# Shaping a minibinder against a phage tail assembly protein

The target is a phage tail assembly protein from Desulfovibrionaceae, possibly a single domain of it.

Target sequence: MEKKQVKLLEPIIVGGEELTEITIRRSTVGDEEDAMEMAIRLKRPKNSVTVEVCMFSKLTRLPYDAIRSLYGPDYTALREALNELNAPEGEDPTMTPETDGMPERSLED

Starting binder, 64 residues: SRETYRRFGRHLLELARAAGIPVDESSLEAIAAMVEEIQQRGEREGRHISPAELADQIFRRLRA

Predicted structure:
């Protein structure tokens, strides 16, 4: 699997257009190097969050500030999607998911 | 590869310097070794280690 679509709970505006869905692709070593280089060049605090936002910006082809504007749960969903794309051999990266107590809330009502 | 770990190490060295951590060129081999260790451990656990996680773990070690 080379890419995933992430539906947004809170749509974002990019270039005057409303987006309700983001597509993110699998990363390569080159993407990871480029994201670190981008983080070095930005006029932002140099921390792991800045590196991660650079990574997502590159892999989604969305501006850095658009990724920074994501609702927290949507940002987490984006991280989980990339983790699944980068999982070795297609093994399920969620070893013992604790979804039994959580997901029913959103579906029932 | 060893060259990939060294390239990541250089980026992390530059990022650490920009973050105010007291590192210099003599730190490069130690940082590259940390990248290798962290990434190989992640591989054994079936998990890809992101650049953000690398930075987080390595900065913690450098600040300690």
């Amino acid at each position: 699997m080379e890419k995933k679509q992430v539906k947004l709970l809170e749509p974002i505006i990019v270039g005057g257009e409303e987006l309700t869905e983001i597509t993110i692709r699998r990363s390569t070593v080159g993407d990871e190097e480029d994201a670190m280089e981008m983080a070095i060049r930005l006029k932002r605090p140099k921390n792991s969050v800045t590196v991660e936002v650079c990574m997502f910006s590159k892999l989604t082809r969305l501006p850095y500030d658009a990724i920074r504007s994501l609702y927290g749960p949507d940002y987490t969903a984006l991280r989980e999607a990339l983790n699944e794309l980068n999982a070795p051999e297609g093994e399920d990266p969620t070893m013992t998911p604790e979804t039994d107590g959580m997901p029913e809330r959103s579906l029932e009502d | 590869s060893r060259e990939t770990y060294r390239r990541f190490g250089r980026h992390l060295l530059e990022l650490a310097r920009a973050a105010g951590i007291p590192v210099d060129e003599s730190s490069l081999e130690a940082i590259a070794a940390m990248v290798e260790e962290i990434q190989q451990r992640g591989e054994r656990e079936g998990r890809h280690i992101s650049p953000a996680e690398l930075a987080d773990q390595i900065f913690r070690r450098l600040r300690a």

The site is mostly helical. It mixes the target's nonpolar Val29, Met36, Ile40, Val51 and Met55 with its charged Glu32, Glu33, Glu37 and Lys46. The binder meets this surface with helices 1 and 3 and the loop before helix 3.

All structures and outcomes here are computed rather than measured, with each mutation's effect inferred from a predicted interface. Each trial modifies the best binder so far, called the parent sequence, and is compared with it.

## Trial 1: Position 47

Tryptophan in place of Arg47 ranks far worse. This binder loop arginine has no steady target contact, and the variant cannot be placed reliably, so contacts do not explain the loss.

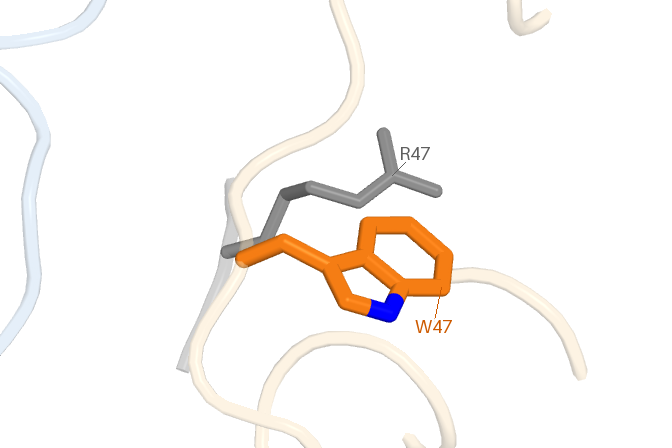
Tryptophan in place of Arg47, overlaid on the earlier pose, with the old side chain gray, the new one orange and no target residue (blue in other close-ups) near enough to draw. Only one of the repeated predictions is pictured each time, with dashes for its possible hydrogen bonds; the text follows the consensus of the predictions, so the two can differ.

## Trial 2: Positions 6, 48 and 51

Glutamate in place of Arg6, arginine in place of His48 and valine in place of Pro51 give a large predicted loss. In the parent sequence, Arg6 makes no steady contact, His48 hydrogen-bonds to target Glu32, and Pro51 rests against target Glu32, Met36, Val51 and Met55. The variant's pose is uncertain, and no single mutation can be blamed.

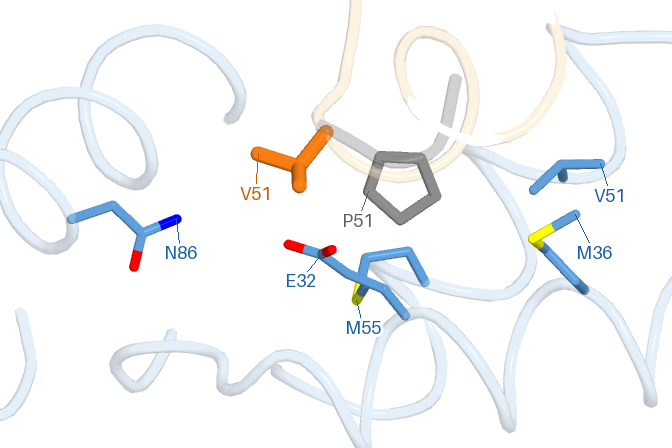
Valine in place of Pro51, with target Glu32, Met36, Val51, Met55 and Asn86.

## Trial 3: Position 59

With leucine in place of Phe59, predicted affinity falls sharply. The helix 3 phenylalanine only grazes target Lys46, and the variant yields no dependable complex. The ring may support the binder's own fold.

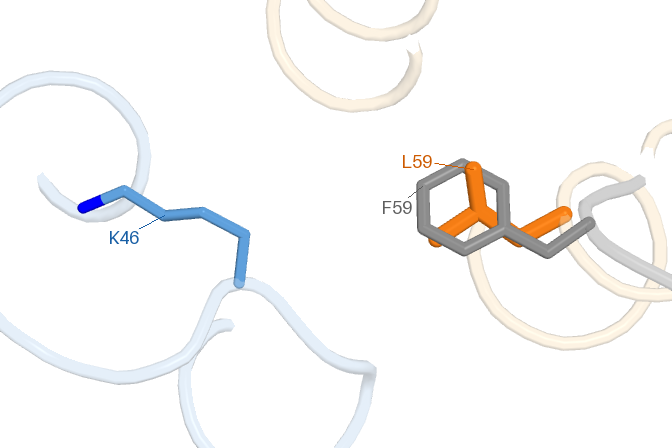
Leucine in place of Phe59, overlaid near target Lys46.

## Trial 4: Position 11

Glutamate in place of His11 ranks far worse. The histidine, on helix 1, lies against target Glu33 and Met36, whereas the variant has no convincing placement. A negative charge is plausibly repelled by the target's nearby glutamates.

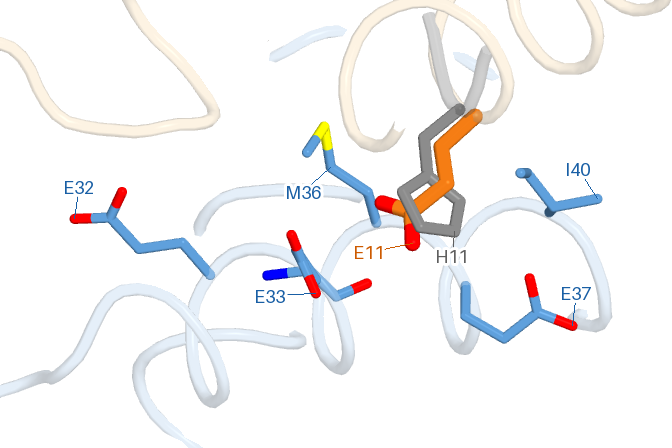
Glutamate in place of His11, overlaid near target Glu33, Met36 and Glu37.

## Trial 5: Position 4

Valine in place of Thr4 ranks better and joins the parent sequence. Both side chains only brush target Val29 from helix 1, so contacts say little. Exchanging a hydroxyl for a methyl may suit that nonpolar neighbor.

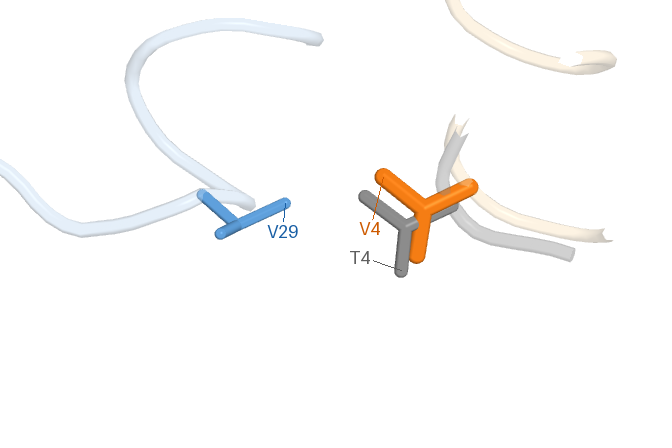
Valine in place of Thr4, beside target Val29.

## Trial 6: Position 8

Histidine in place of Phe8 brings a large predicted loss. From helix 1, phenylalanine covers a target patch that includes Val29, Glu33 and Met36. A smaller, more polar ring may cover it poorly, though the variant's pose is too uncertain to tell.

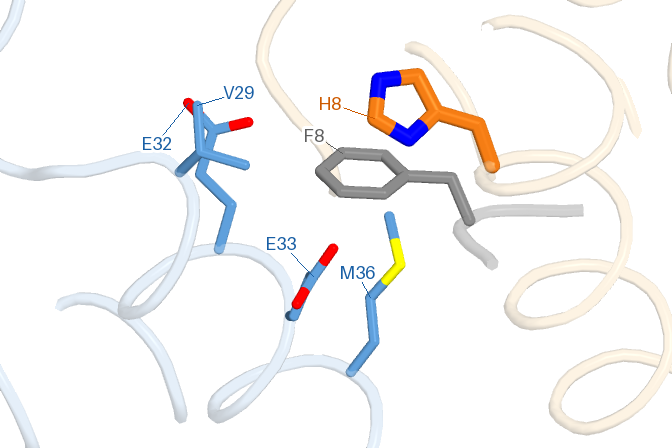
Histidine in place of Phe8, with target Val29, Glu32, Glu33 and Met36.

## Trial 7: Position 8

Tyrosine in place of Phe8 ranks far worse. It adds only a hydroxyl to the ring facing target Val29 and Met36, yet no reliable pose emerges. That polar group may be hard to accommodate in this parent sequence.

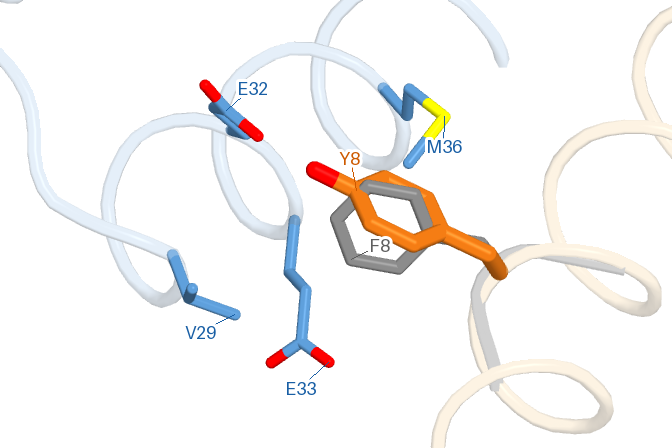
Tyrosine in place of Phe8, overlaid near target Val29, Glu32, Glu33 and Met36.

## Trial 8: Positions 49, 55 and 56

With leucine in place of Ile49, methionine in place of Ala55 and serine in place of Asp56, predicted affinity falls steeply. The loop isoleucine has no steady contact, and the two helix 3 residues merely skim target Ser48. With the variant's placement unresolved, these sparse contacts identify no cause.

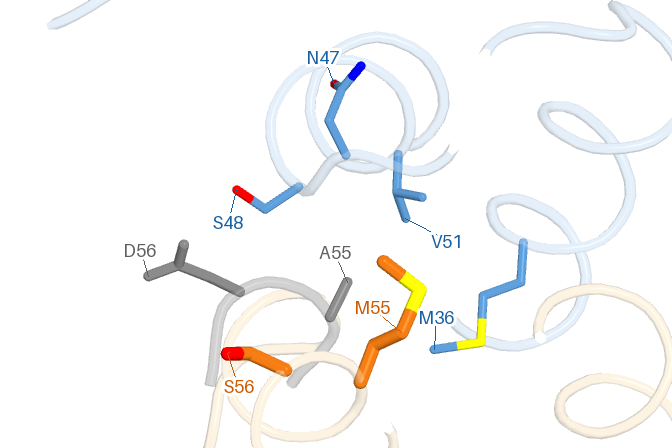
Methionine in place of Ala55 and serine in place of Asp56, with target Met36, Asn47, Ser48 and Val51.

## Trial 9: Position 51

Asparagine in place of Pro51 gives a large predicted loss. Proline, on helix 3, sits against target Glu32, Met36 and Met55, while the variant finds no clear pose. A polar amide probably suits those methionines less than a nonpolar ring does.

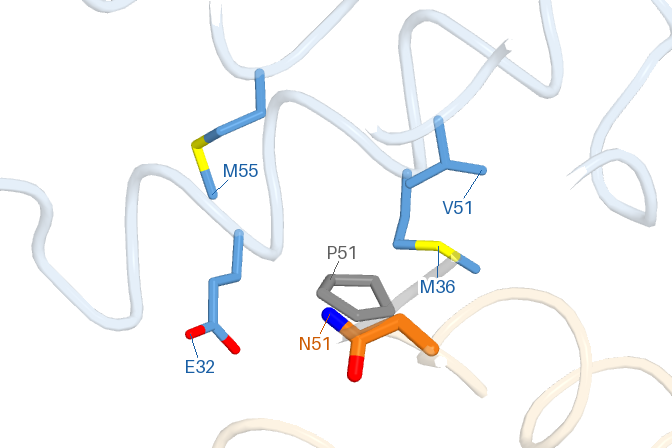
Asparagine in place of Pro51, with target Glu32, Met36, Val51 and Met55.

## Trial 10: Position 11

With leucine in place of His11, predicted affinity rises sharply, and the mutation is carried forward. Histidine contacts target Met36 and Glu37 in this parent sequence; leucine keeps both and adds Glu33. Leucine likely fits the methionine and the glutamates' carbon stems better. Even charged residues offer some nonpolar surface.

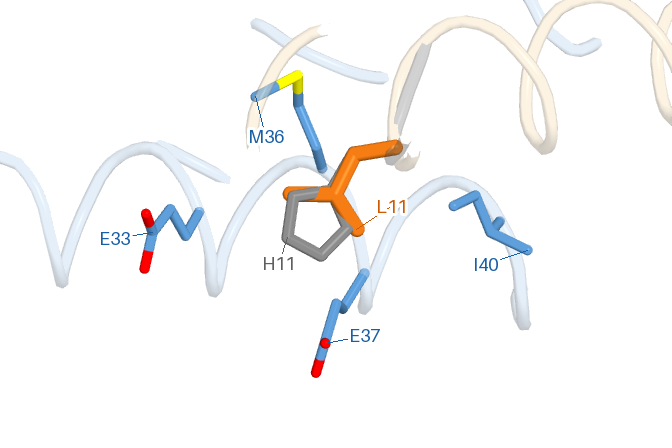
Leucine in place of His11, with target Glu33, Met36, Glu37 and Ile40.

## Trial 11: Position 43

Alanine in place of Glu43 ranks worse. Neither residue steadily contacts the target from helix 2. However, binder Arg7 loses its packing against target Glu33, as does binder His48 against target Asn86, suggesting an indirect effect.

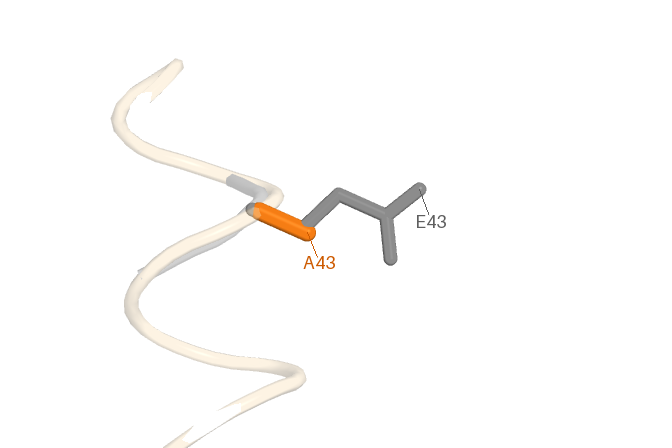
Alanine in place of Glu43, with no target residue near enough to draw.

## Trial 12: Position 51

Valine in place of Pro51, now alone, produces a large predicted loss. Valine retains contact with target Glu32, Met36 and Val51 but loses Met55. The binder shifts, and its Ala52 leaves target Val51. Since valine is also nonpolar, proline's shape or backbone rigidity seems to matter.

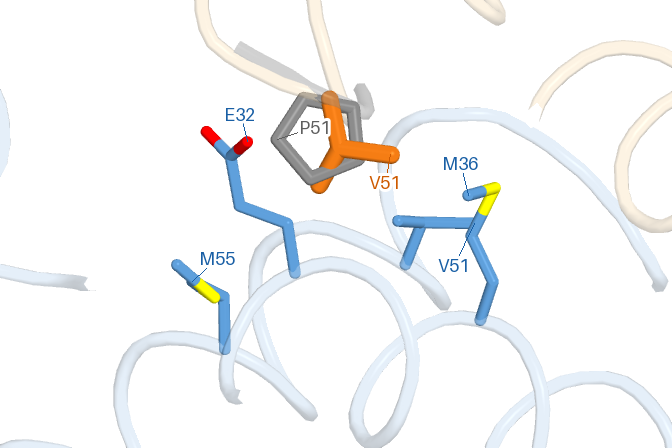
Valine in place of Pro51, with target Glu32, Met36, Val51 and Met55.

## Trial 13: Position 49

With arginine in place of Ile49, predicted affinity falls. The loop isoleucine lightly touches target Glu32, and arginine makes no lasting contact. An opposite charge nearby does not guarantee a salt bridge.

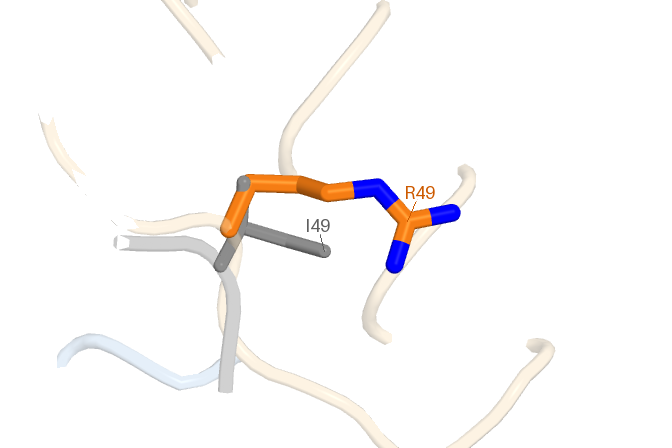
Arginine in place of Ile49, with no target residue near enough to draw.

## Trial 14: Positions 8, 38 and 43

Tyrosine in place of Phe8, leucine in place of Ile38 and alanine in place of Glu43 give a predicted gain, and all three enter the parent sequence. Tyrosine keeps the ring's contacts with target Val29, Glu33 and Met36 and adds a hydrogen bond to Glu32. Neither helix 2 position makes steady contact, before or after. Packing is lost between binder Arg7 and target Glu33, and between binder Ala52 and target Val51.

The hydrogen bond may help, but no mutation earns sole credit. Tyr8 and Ala43 each ranked worse alone, the tyrosine before Leu11 was present, so their effects appear to depend on the surrounding sequence.

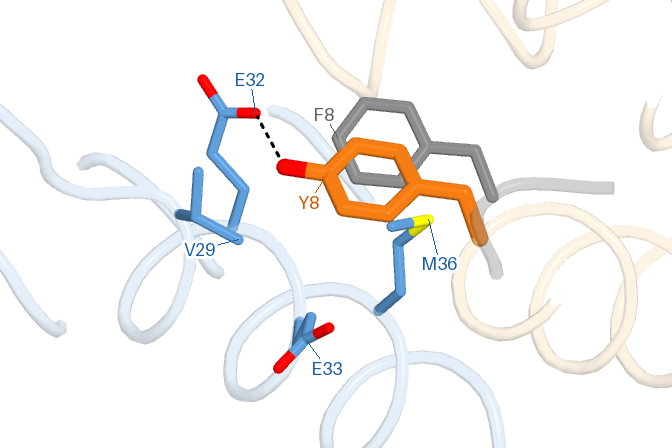
Tyrosine in place of Phe8, with target Val29, Glu32, Glu33 and Met36.

## Trial 15: Position 51

Asparagine in place of Pro51, on the updated parent sequence, again ranks far worse. Proline still meets target Glu32, Met36 and Met55, and the variant has no trustworthy pose. This preference holds in both backgrounds.

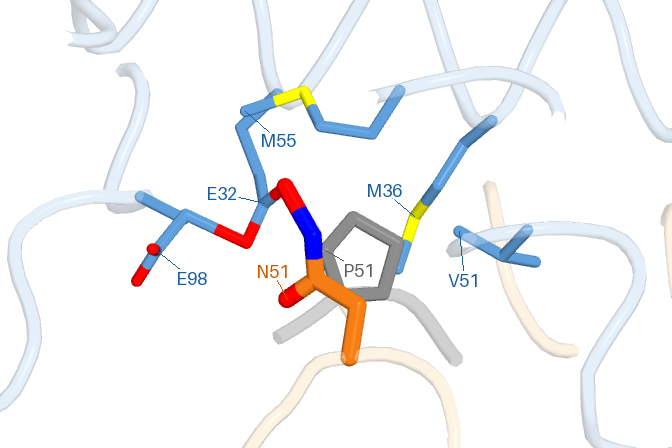
Asparagine in place of Pro51, with target Glu32, Met36, Val51, Met55 and Glu98.

## Trial 16: Positions 7, 14 and 18

Histidine in place of Arg7, phenylalanine in place of Glu14 and arginine in place of Ala18 cause a large predicted loss. On the parent sequence's helix 1, Arg7 forms a salt bridge with target Glu33, Glu14 meets target Ile40, and Ala18 meets target Lys46. Losing the bridge or putting arginine beside lysine could hurt, but the variant's pose is unclear and the effects cannot be separated.

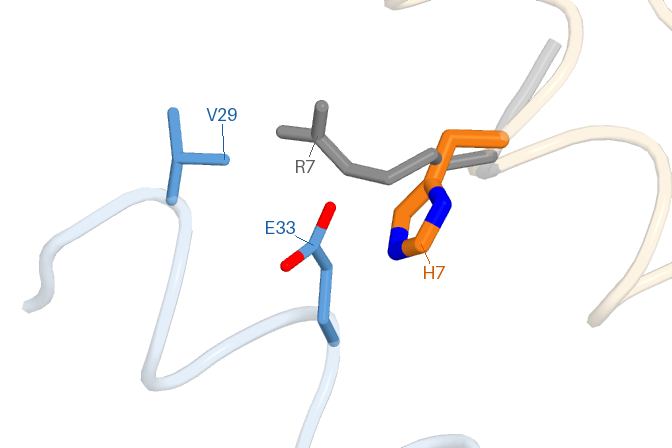
Histidine in place of Arg7, overlaid near target Val29 and Glu33.

## Trial 17: Position 8

With isoleucine in place of Tyr8, predicted affinity falls sharply. Isoleucine only grazes target Glu33 and Met36, losing the contact with Val29 and the hydrogen bond to Glu32. The binder shifts, and its Pro51 parts from target Met55. A shorter, branched side chain apparently cannot span this patch.

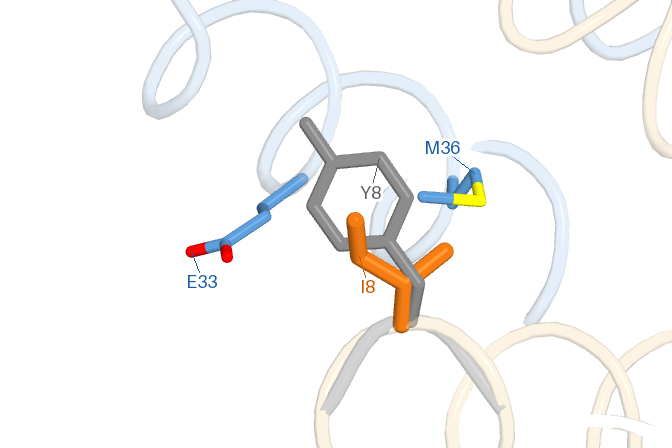
Isoleucine in place of Tyr8, with target Glu33 and Met36.

## What this target wants

The best design comes from trial 14 and ranks far better than the start. It carries Val4, Tyr8, Leu11, Leu38 and Ala43.

Final sequence: SREVYRRYGRLLLELARAAGIPVDESSLEAIAAMVEELQQRGAREGRHISPAELADQIFRRLRA

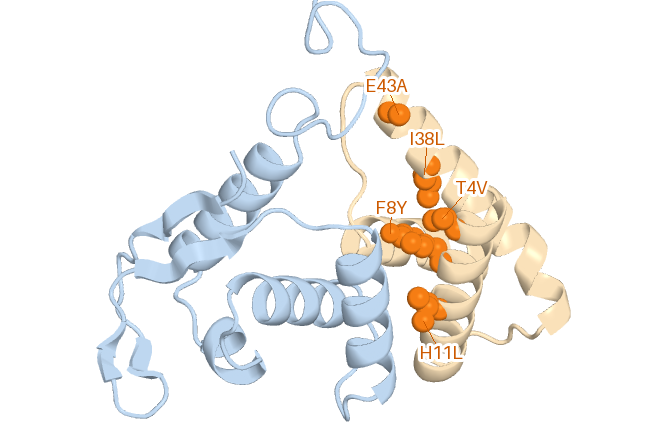
The final complex, with the target pale blue, the binder pale orange and side chains that differ from the start as orange spheres.

The predictions favor surrounding target Met36 with largely nonpolar binder residues: Tyr8, Leu11, Leu12, Leu15 and Pro51. Leucine at position 11 gives the clearest predicted gain. Position 51 prefers proline, and position 8 a large aromatic ring, with tyrosine favored only in the later combination. At the edge, valine is preferred to threonine at position 4.

Around this center, binder Arg7 pairs with target Glu33, while binder Tyr8 and His48 hydrogen-bond to target Glu32. Binder Glu14 rests on target Ile40, Ala18 and Ala19 on target Lys46, and Ala52 on target Ser48 and Glu52.

In the binder, the predictions disfavor glutamate at 11, histidine or isoleucine at 8, and valine or asparagine at 51. They also favor keeping Arg47, Ile49 and Phe59, so a residue with little target contact is not necessarily free to change.